# Editing a nanobody against a Tianweitania surface antigen domain-containing protein

Target sequence: MSKADDVSVTTASIAGGQPADTQMISDQSTIRNAVSQADLSTLDQTGMAWTNDETGSRGAISSISEYADSGATCRKFVVSRESYNGVSLYDGDACLVNGRDWKMRAFKSM

Starting nanobody: DVQLVESGGGLVQPGGSLRLSCAASESNFNIYVVAWYRQGPGEQRELVAVIIGPEHPNYADSVKGRFTISRDNAKNMVYLLMSNLRPEDTAVYYCNRADTNPWGQGTQVTVSS

The site on this Tianweitania protein consists of strands, including Ala60, Ser80, Glu82 and Leu89, and loops bearing Gln45, Thr46 and Met110. The nanobody's CDR2 loop lies across much of it. Elsewhere, binder Leu47 rests on target Val87 and Ser88, and binder Lys64 forms a salt bridge with target Glu82.

All structures and binding changes here are computational predictions, not observations. Residues are numbered sequentially, without an antibody numbering scheme. Each round edits the working design, the best nanobody so far.

## Round 1: Tyr32 to Phe, Ile52 to Pro

Binder Tyr32, in CDR1, touches target Gln45 and Thr46 and hydrogen-bonds to the Gln45 backbone. Binder Ile52, in CDR2, rests on target Ala60 and Ser80.

From what the model says, these edits likely diminish binding, so neither is kept. No reliable pose emerges. Phe lacks the hydrogen-bonding hydroxyl and Pro constrains the backbone; either could be responsible.

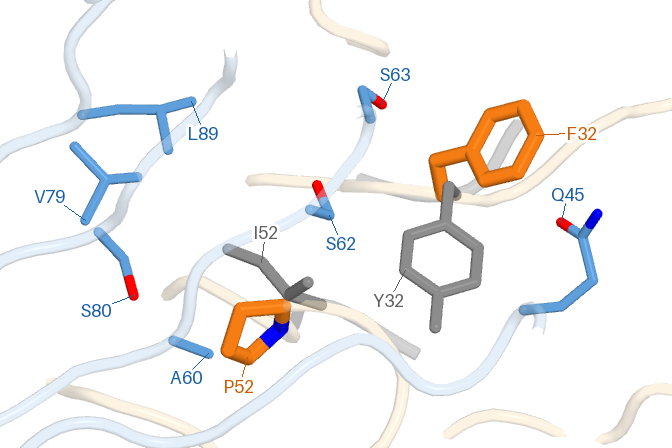
Tyr32 to Phe and Ile52 to Pro overlaid on the earlier pose, with old side chains gray, new ones orange, and target residues, including Gln45, Ala60 and Ser80, blue. Only one of the repeated predictions is pictured each time, with dashes for its possible hydrogen bonds; a bond that most other predictions lack is treated as absent in the text.

## Round 2: Gly53 to Gln, Pro54 to Gln

Both positions lie in CDR2 beside target Thr46, which Gly53 grazes and Pro54 packs against.

In the prediction, the pair appears to compromise binding and is dropped. The model cannot place the variant with confidence. Two long side chains may crowd this tight approach to the target loop.

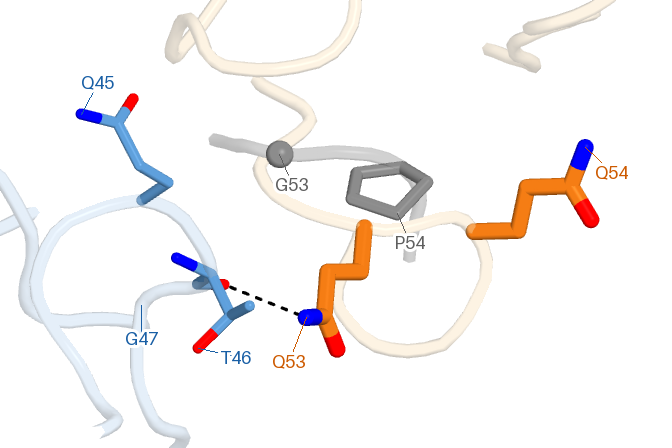
Gly53 to Gln and Pro54 to Gln beside target Gln45, Thr46 and Gly47.

## Round 3: Pro54 to Ser, Ala98 to Arg

Binder Pro54 leans on target Thr46, while Ala98, in CDR3, touches target Met110.

With these edits, the working design is predicted to be outperformed, so both carry forward. Ser54 only brushes Thr46. Arg98 keeps the Met110 contact and forms a salt bridge with target Asp91. That charge pairing is a plausible source of the gain, although a more flexible CDR2 could also contribute.

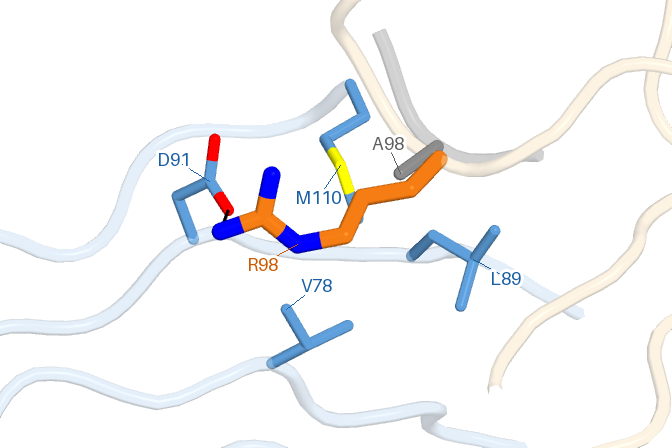
Ala98 to Arg with target Val78, Leu89, Asp91 and Met110.

## Round 4: Glu55 to Tyr, Tyr59 to Arg

In CDR2, Glu55 hardly reaches target Thr46, and the Tyr59 backbone hydrogen-bonds to target Glu82.

Set against the working design, this variant is a much weaker predicted binder and is discarded. It has no dependable pose, so contacts cannot explain the loss. Both edits change charge, and removing Tyr59 might also disturb the nanobody's own packing.

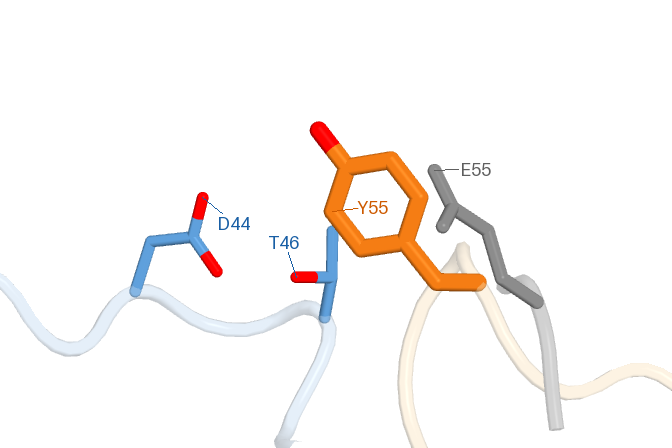
Glu55 to Tyr overlaid on the earlier pose, near target Asp44 and Thr46.

## Round 5: Pro57 to Thr

Binder Pro57, in CDR2, makes only glancing contact with target Arg58 and Glu82.

The model says this edit likely enhances binding, and Thr57 joins the working design. Its backbone now hydrogen-bonds to target Arg58. Replacing proline frees the backbone and supplies an amide hydrogen, so the benefit may owe more to the main chain than to the threonine side chain.

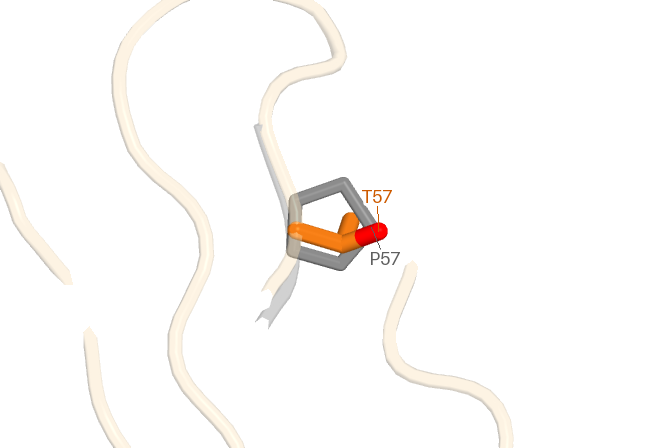
Pro57 to Thr, with no target residue close enough to be drawn.

## Round 6: Asn58 to Phe

Binder Asn58, in CDR2, hydrogen-bonds to target Ser80 and Glu82 and packs against the latter.

Computationally, the edit appears neutral, and the working design stands. The ring spreads over target Arg58, Gly59, Ala60, Ser80, Glu82 and Val87. However, the Asn hydrogen bonds disappear, as do the backbone bonds from binder Thr57 and Tyr59. Broader packing seems to roughly repay the lost polar contacts.

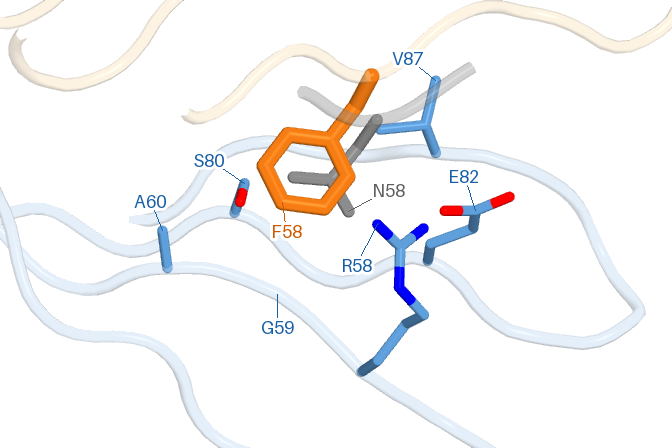
Asn58 to Phe with target Arg58, Gly59, Ala60, Ser80, Glu82 and Val87.

## Round 7: Gly53 to Tyr, Arg98 to Tyr

Binder Gly53 skims target Gln45 and Thr46. In the current model, binder Arg98 lies against target Val78 and Met110.

If these edits go ahead, the working design is expected to be by far the better binder, so it stays. No trustworthy pose is found. A ring may not fit at 53, and Tyr98 gives up the positive charge near target Asp91; the two effects cannot be separated.

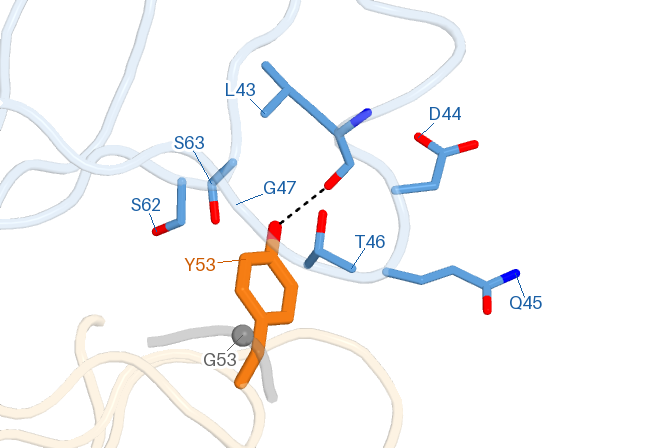
Gly53 to Tyr beside target Gln45, Thr46, Gly47 and Ser62.

## Round 8: Asn58 to Tyr, Tyr59 to Trp

Binder Asn58 hydrogen-bonds to target Ser80 and Glu82, and the neighboring Tyr59 backbone also bonds to Glu82.

This variant is a far weaker binder in the model and is set aside. Its placement is uncertain. Since Phe is tolerated at 58, a ring alone is unlikely to be the trouble; the extra hydroxyl or the bulkier Trp59 might be.

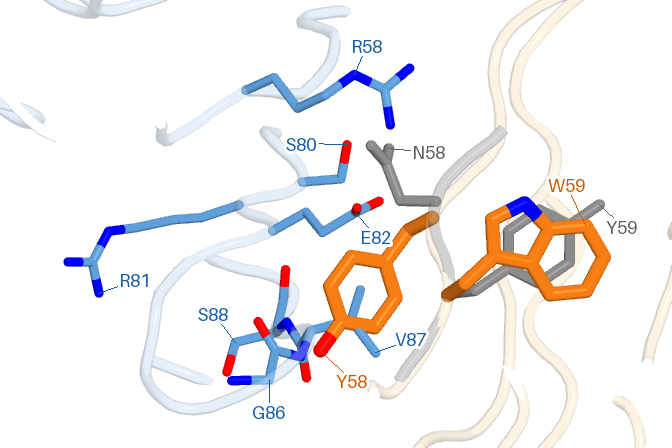
Asn58 to Tyr and Tyr59 to Trp overlaid on the earlier pose, near target Arg58, Ser80, Glu82 and Val87.

## Round 9: Val50 to Pro, His56 to Leu

Binder Val50, at the start of CDR2, contacts target Leu89. Binder His56 hydrogen-bonds to the backbone of target Thr46 and covers Gly47, Ala49 and Ala60.

According to the model, these edits likely diminish binding sharply, and both are dropped. The model settles on no convincing complex. Proline could distort the strand leading into CDR2, while Leu cannot reproduce histidine's hydrogen bond.

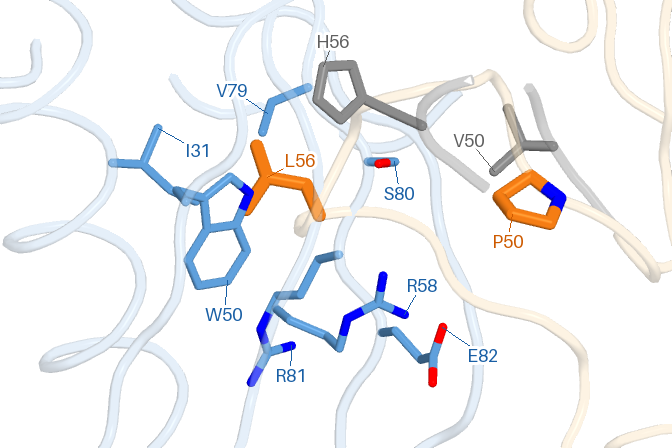
Val50 to Pro and His56 to Leu overlaid on the earlier pose, with target Arg58, Val79, Ser80 and Glu82.

## Round 10: Ile52 to Gln

Binder Ile52 sits on the target's strands at Ala60 and Ser80.

This single edit appears to compromise predicted binding severely, so Ile stays. The variant lacks a credible pose. The likely lesson is that this patch favors nonpolar cover, since burying an amide is costly without suitable hydrogen-bond partners.

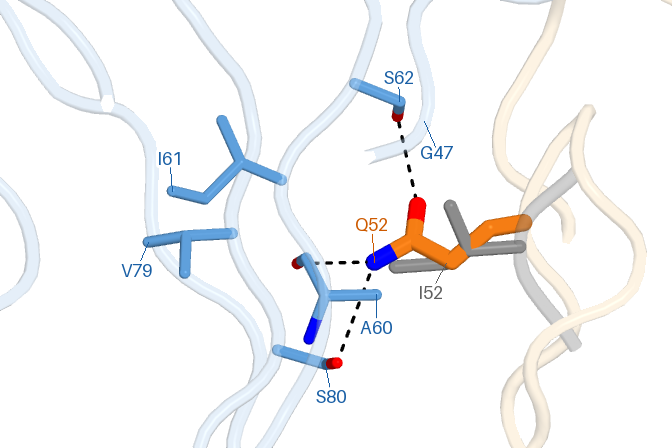
Ile52 to Gln near target Ala60, Ile61, Ser62 and Ser80.

## Round 11: Ile31 to His, His56 to Trp

Binder Ile31, in CDR1, packs against target Gln45. Binder His56 bonds to the target Thr46 backbone and touches Gly47, Ala49 and Ala60.

The working design is predicted to outperform this variant by a wide margin and is retained. His31 finds no lasting contact. Trp56 keeps Ala49 and Ala60 but loses Thr46 and Gly47, and binder Thr57 loses its bond to target Arg58. Together the edits seem to loosen the hold on the target loop without compensation.

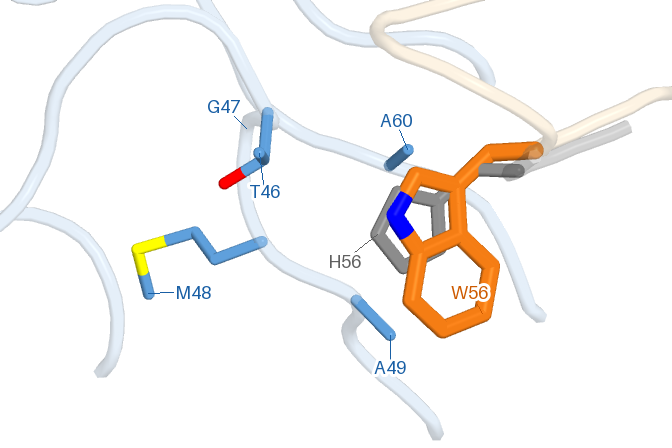
His56 to Trp with target Thr46, Gly47, Ala49 and Ala60.

## Round 12: Ile52 to Phe

The outgoing Ile52 covers target Ala60 and Ser80.

Set against the working design, the Phe variant is an equivalent predicted binder and is not adopted. The ring keeps both contacts and adds target Ser62, while binder Gly53 and Ser54 gain hydrogen bonds to the target Thr46 backbone. In exchange, binder His56 loses its Thr46 bond and Gly47 contact, and binder Thr57 its Arg58 bond. CDR2 appears to trade one grip for another.

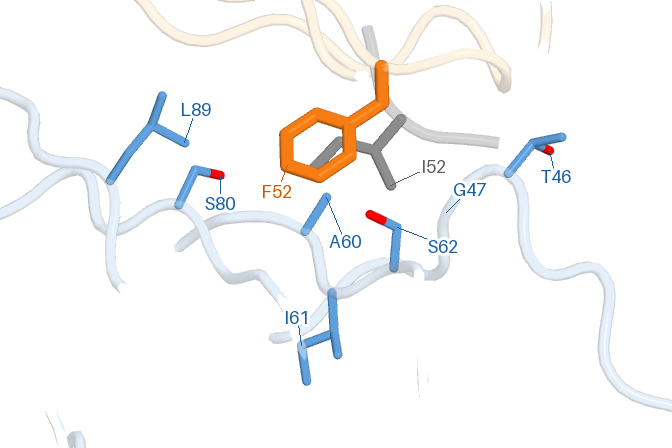
Ile52 to Phe with target Thr46, Ala60, Ser62 and Ser80.

## Round 13: Thr57 to Phe, Tyr59 to Gln

Both binder residues hydrogen-bond through their backbones, Thr57 to target Arg58 and Tyr59 to target Glu82.

From what the model says, this pair likely weakens binding greatly, and it is not kept. Phe57 has no stable contact, Gln59 just reaches target Val87, and binder Asn58 shifts its packing from Glu82 to Val87. Side chains can apparently matter by positioning the backbone, even when the backbone makes the bond.

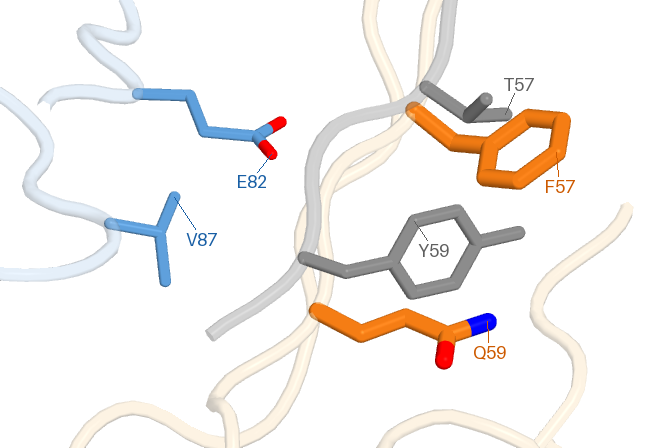
Thr57 to Phe and Tyr59 to Gln with target Glu82 and Val87.

## Round 14: Gly53 to Leu

Binder Gly53 lightly touches target Gln45 and Thr46.

In the calculation, the edit appears to compromise binding badly, so Gly remains. Leu53 does pack against both residues, while binder His56 loses target Gly47. Added contact is therefore no guarantee of improvement. Together with the Gln and Tyr variants, this suggests that the turn needs glycine's small size or backbone freedom.

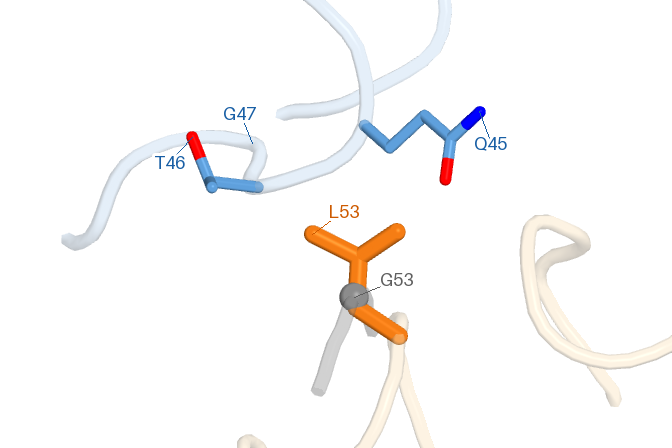
Gly53 to Leu beside target Gln45, Thr46 and Gly47.

## Round 15: Ile52 to Phe, Asn58 to Phe

Binder Ile52 packs on target Ala60 and Ser80, and binder Asn58 hydrogen-bonds to target Ser80 and Glu82.

With both edits, the working design is expected to be outperformed, and the pair carries forward. Phe52 covers target Ala60, Ile61, Ser62 and Ser80, while Phe58 covers target Arg58, Gly59, Ala60 and Ser80. Binder Gly53 and Ser54 bond to the target Thr46 backbone, as binder His56 releases Thr46, Gly47 and Ala49. Each edit is neutral alone, so the rings seem to cooperate, perhaps by forming one continuous nonpolar surface.

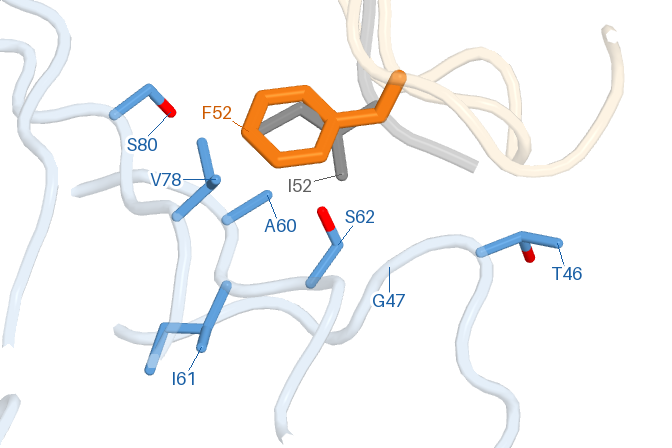
Ile52 to Phe with target Thr46, Ala60, Ile61, Ser62 and Ser80.

## Round 16: Phe29 to Ser, Tyr32 to Pro

In the working design, neither of these CDR1 residues holds a consistent contact with the target.

The variant is a much weaker predicted binder and is discarded. Ser29 still makes no steady contact, and Pro32 grazes target Ser62 and Ser63. Binder Phe52 gains target Val78, Val79 and Leu89, but binder Val33 loses Leu89, and the backbone-to-backbone bonds from Gly53 and Ser54 to target Thr46 break. The original aromatic residues may support the shape of the binding loops.

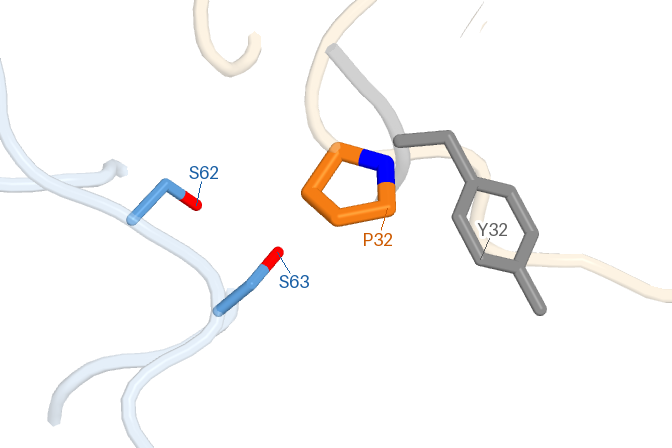
Tyr32 to Pro near target Ser62 and Ser63.

## What the predictions favor

The best design comes from round 15 and carries Phe52, Ser54, Thr57, Phe58 and Arg98. It is predicted to bind far better than the start, with moderate confidence in the interface.

Final nanobody: DVQLVESGGGLVQPGGSLRLSCAASESNFNIYVVAWYRQGPGEQRELVAVIFGSEHTFYADSVKGRFTISRDNAKNMVYLLMSNLRPEDTAVYYCNRRDTNPWGQGTQVTVSS

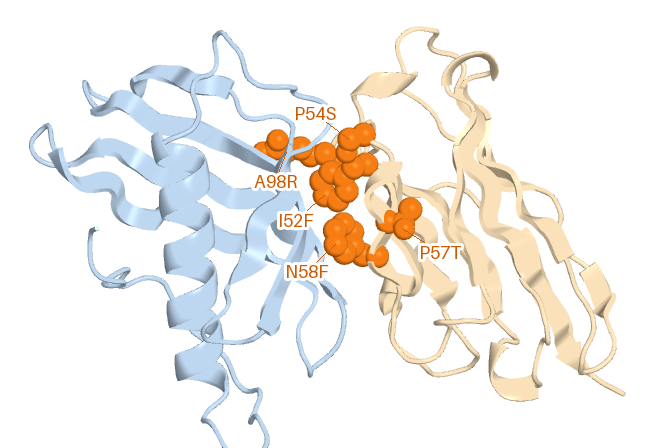
The final complex, with the target pale blue, the binder pale orange, and side chains that differ from the start as orange spheres.

The predictions favor paired Phe residues at binder positions 52 and 58, covering target Ala60 and Ser80. Between them, Gly53 and a small Ser54 hydrogen-bond to the target Thr46 backbone, and His56 rests on Ala60. Thr is preferred to Pro at binder position 57.

Around this center, nonpolar side chains meet nonpolar patches: binder Val33 and Val50 on target Leu89, and binder Leu47 on target Val87. Binder Tyr37 packs on target Met110 and bonds to its backbone. Positive charges meet the target's acids, with binder Lys64 at Glu82 and binder Arg98 at Asp91.

The clearest things to avoid are a polar Gln at binder position 52 and bulk at 53. Prolines at 32, 50 or 52, and replacements of His56 or Tyr59, also fare poorly, but always alongside another edit, so those warnings are less certain.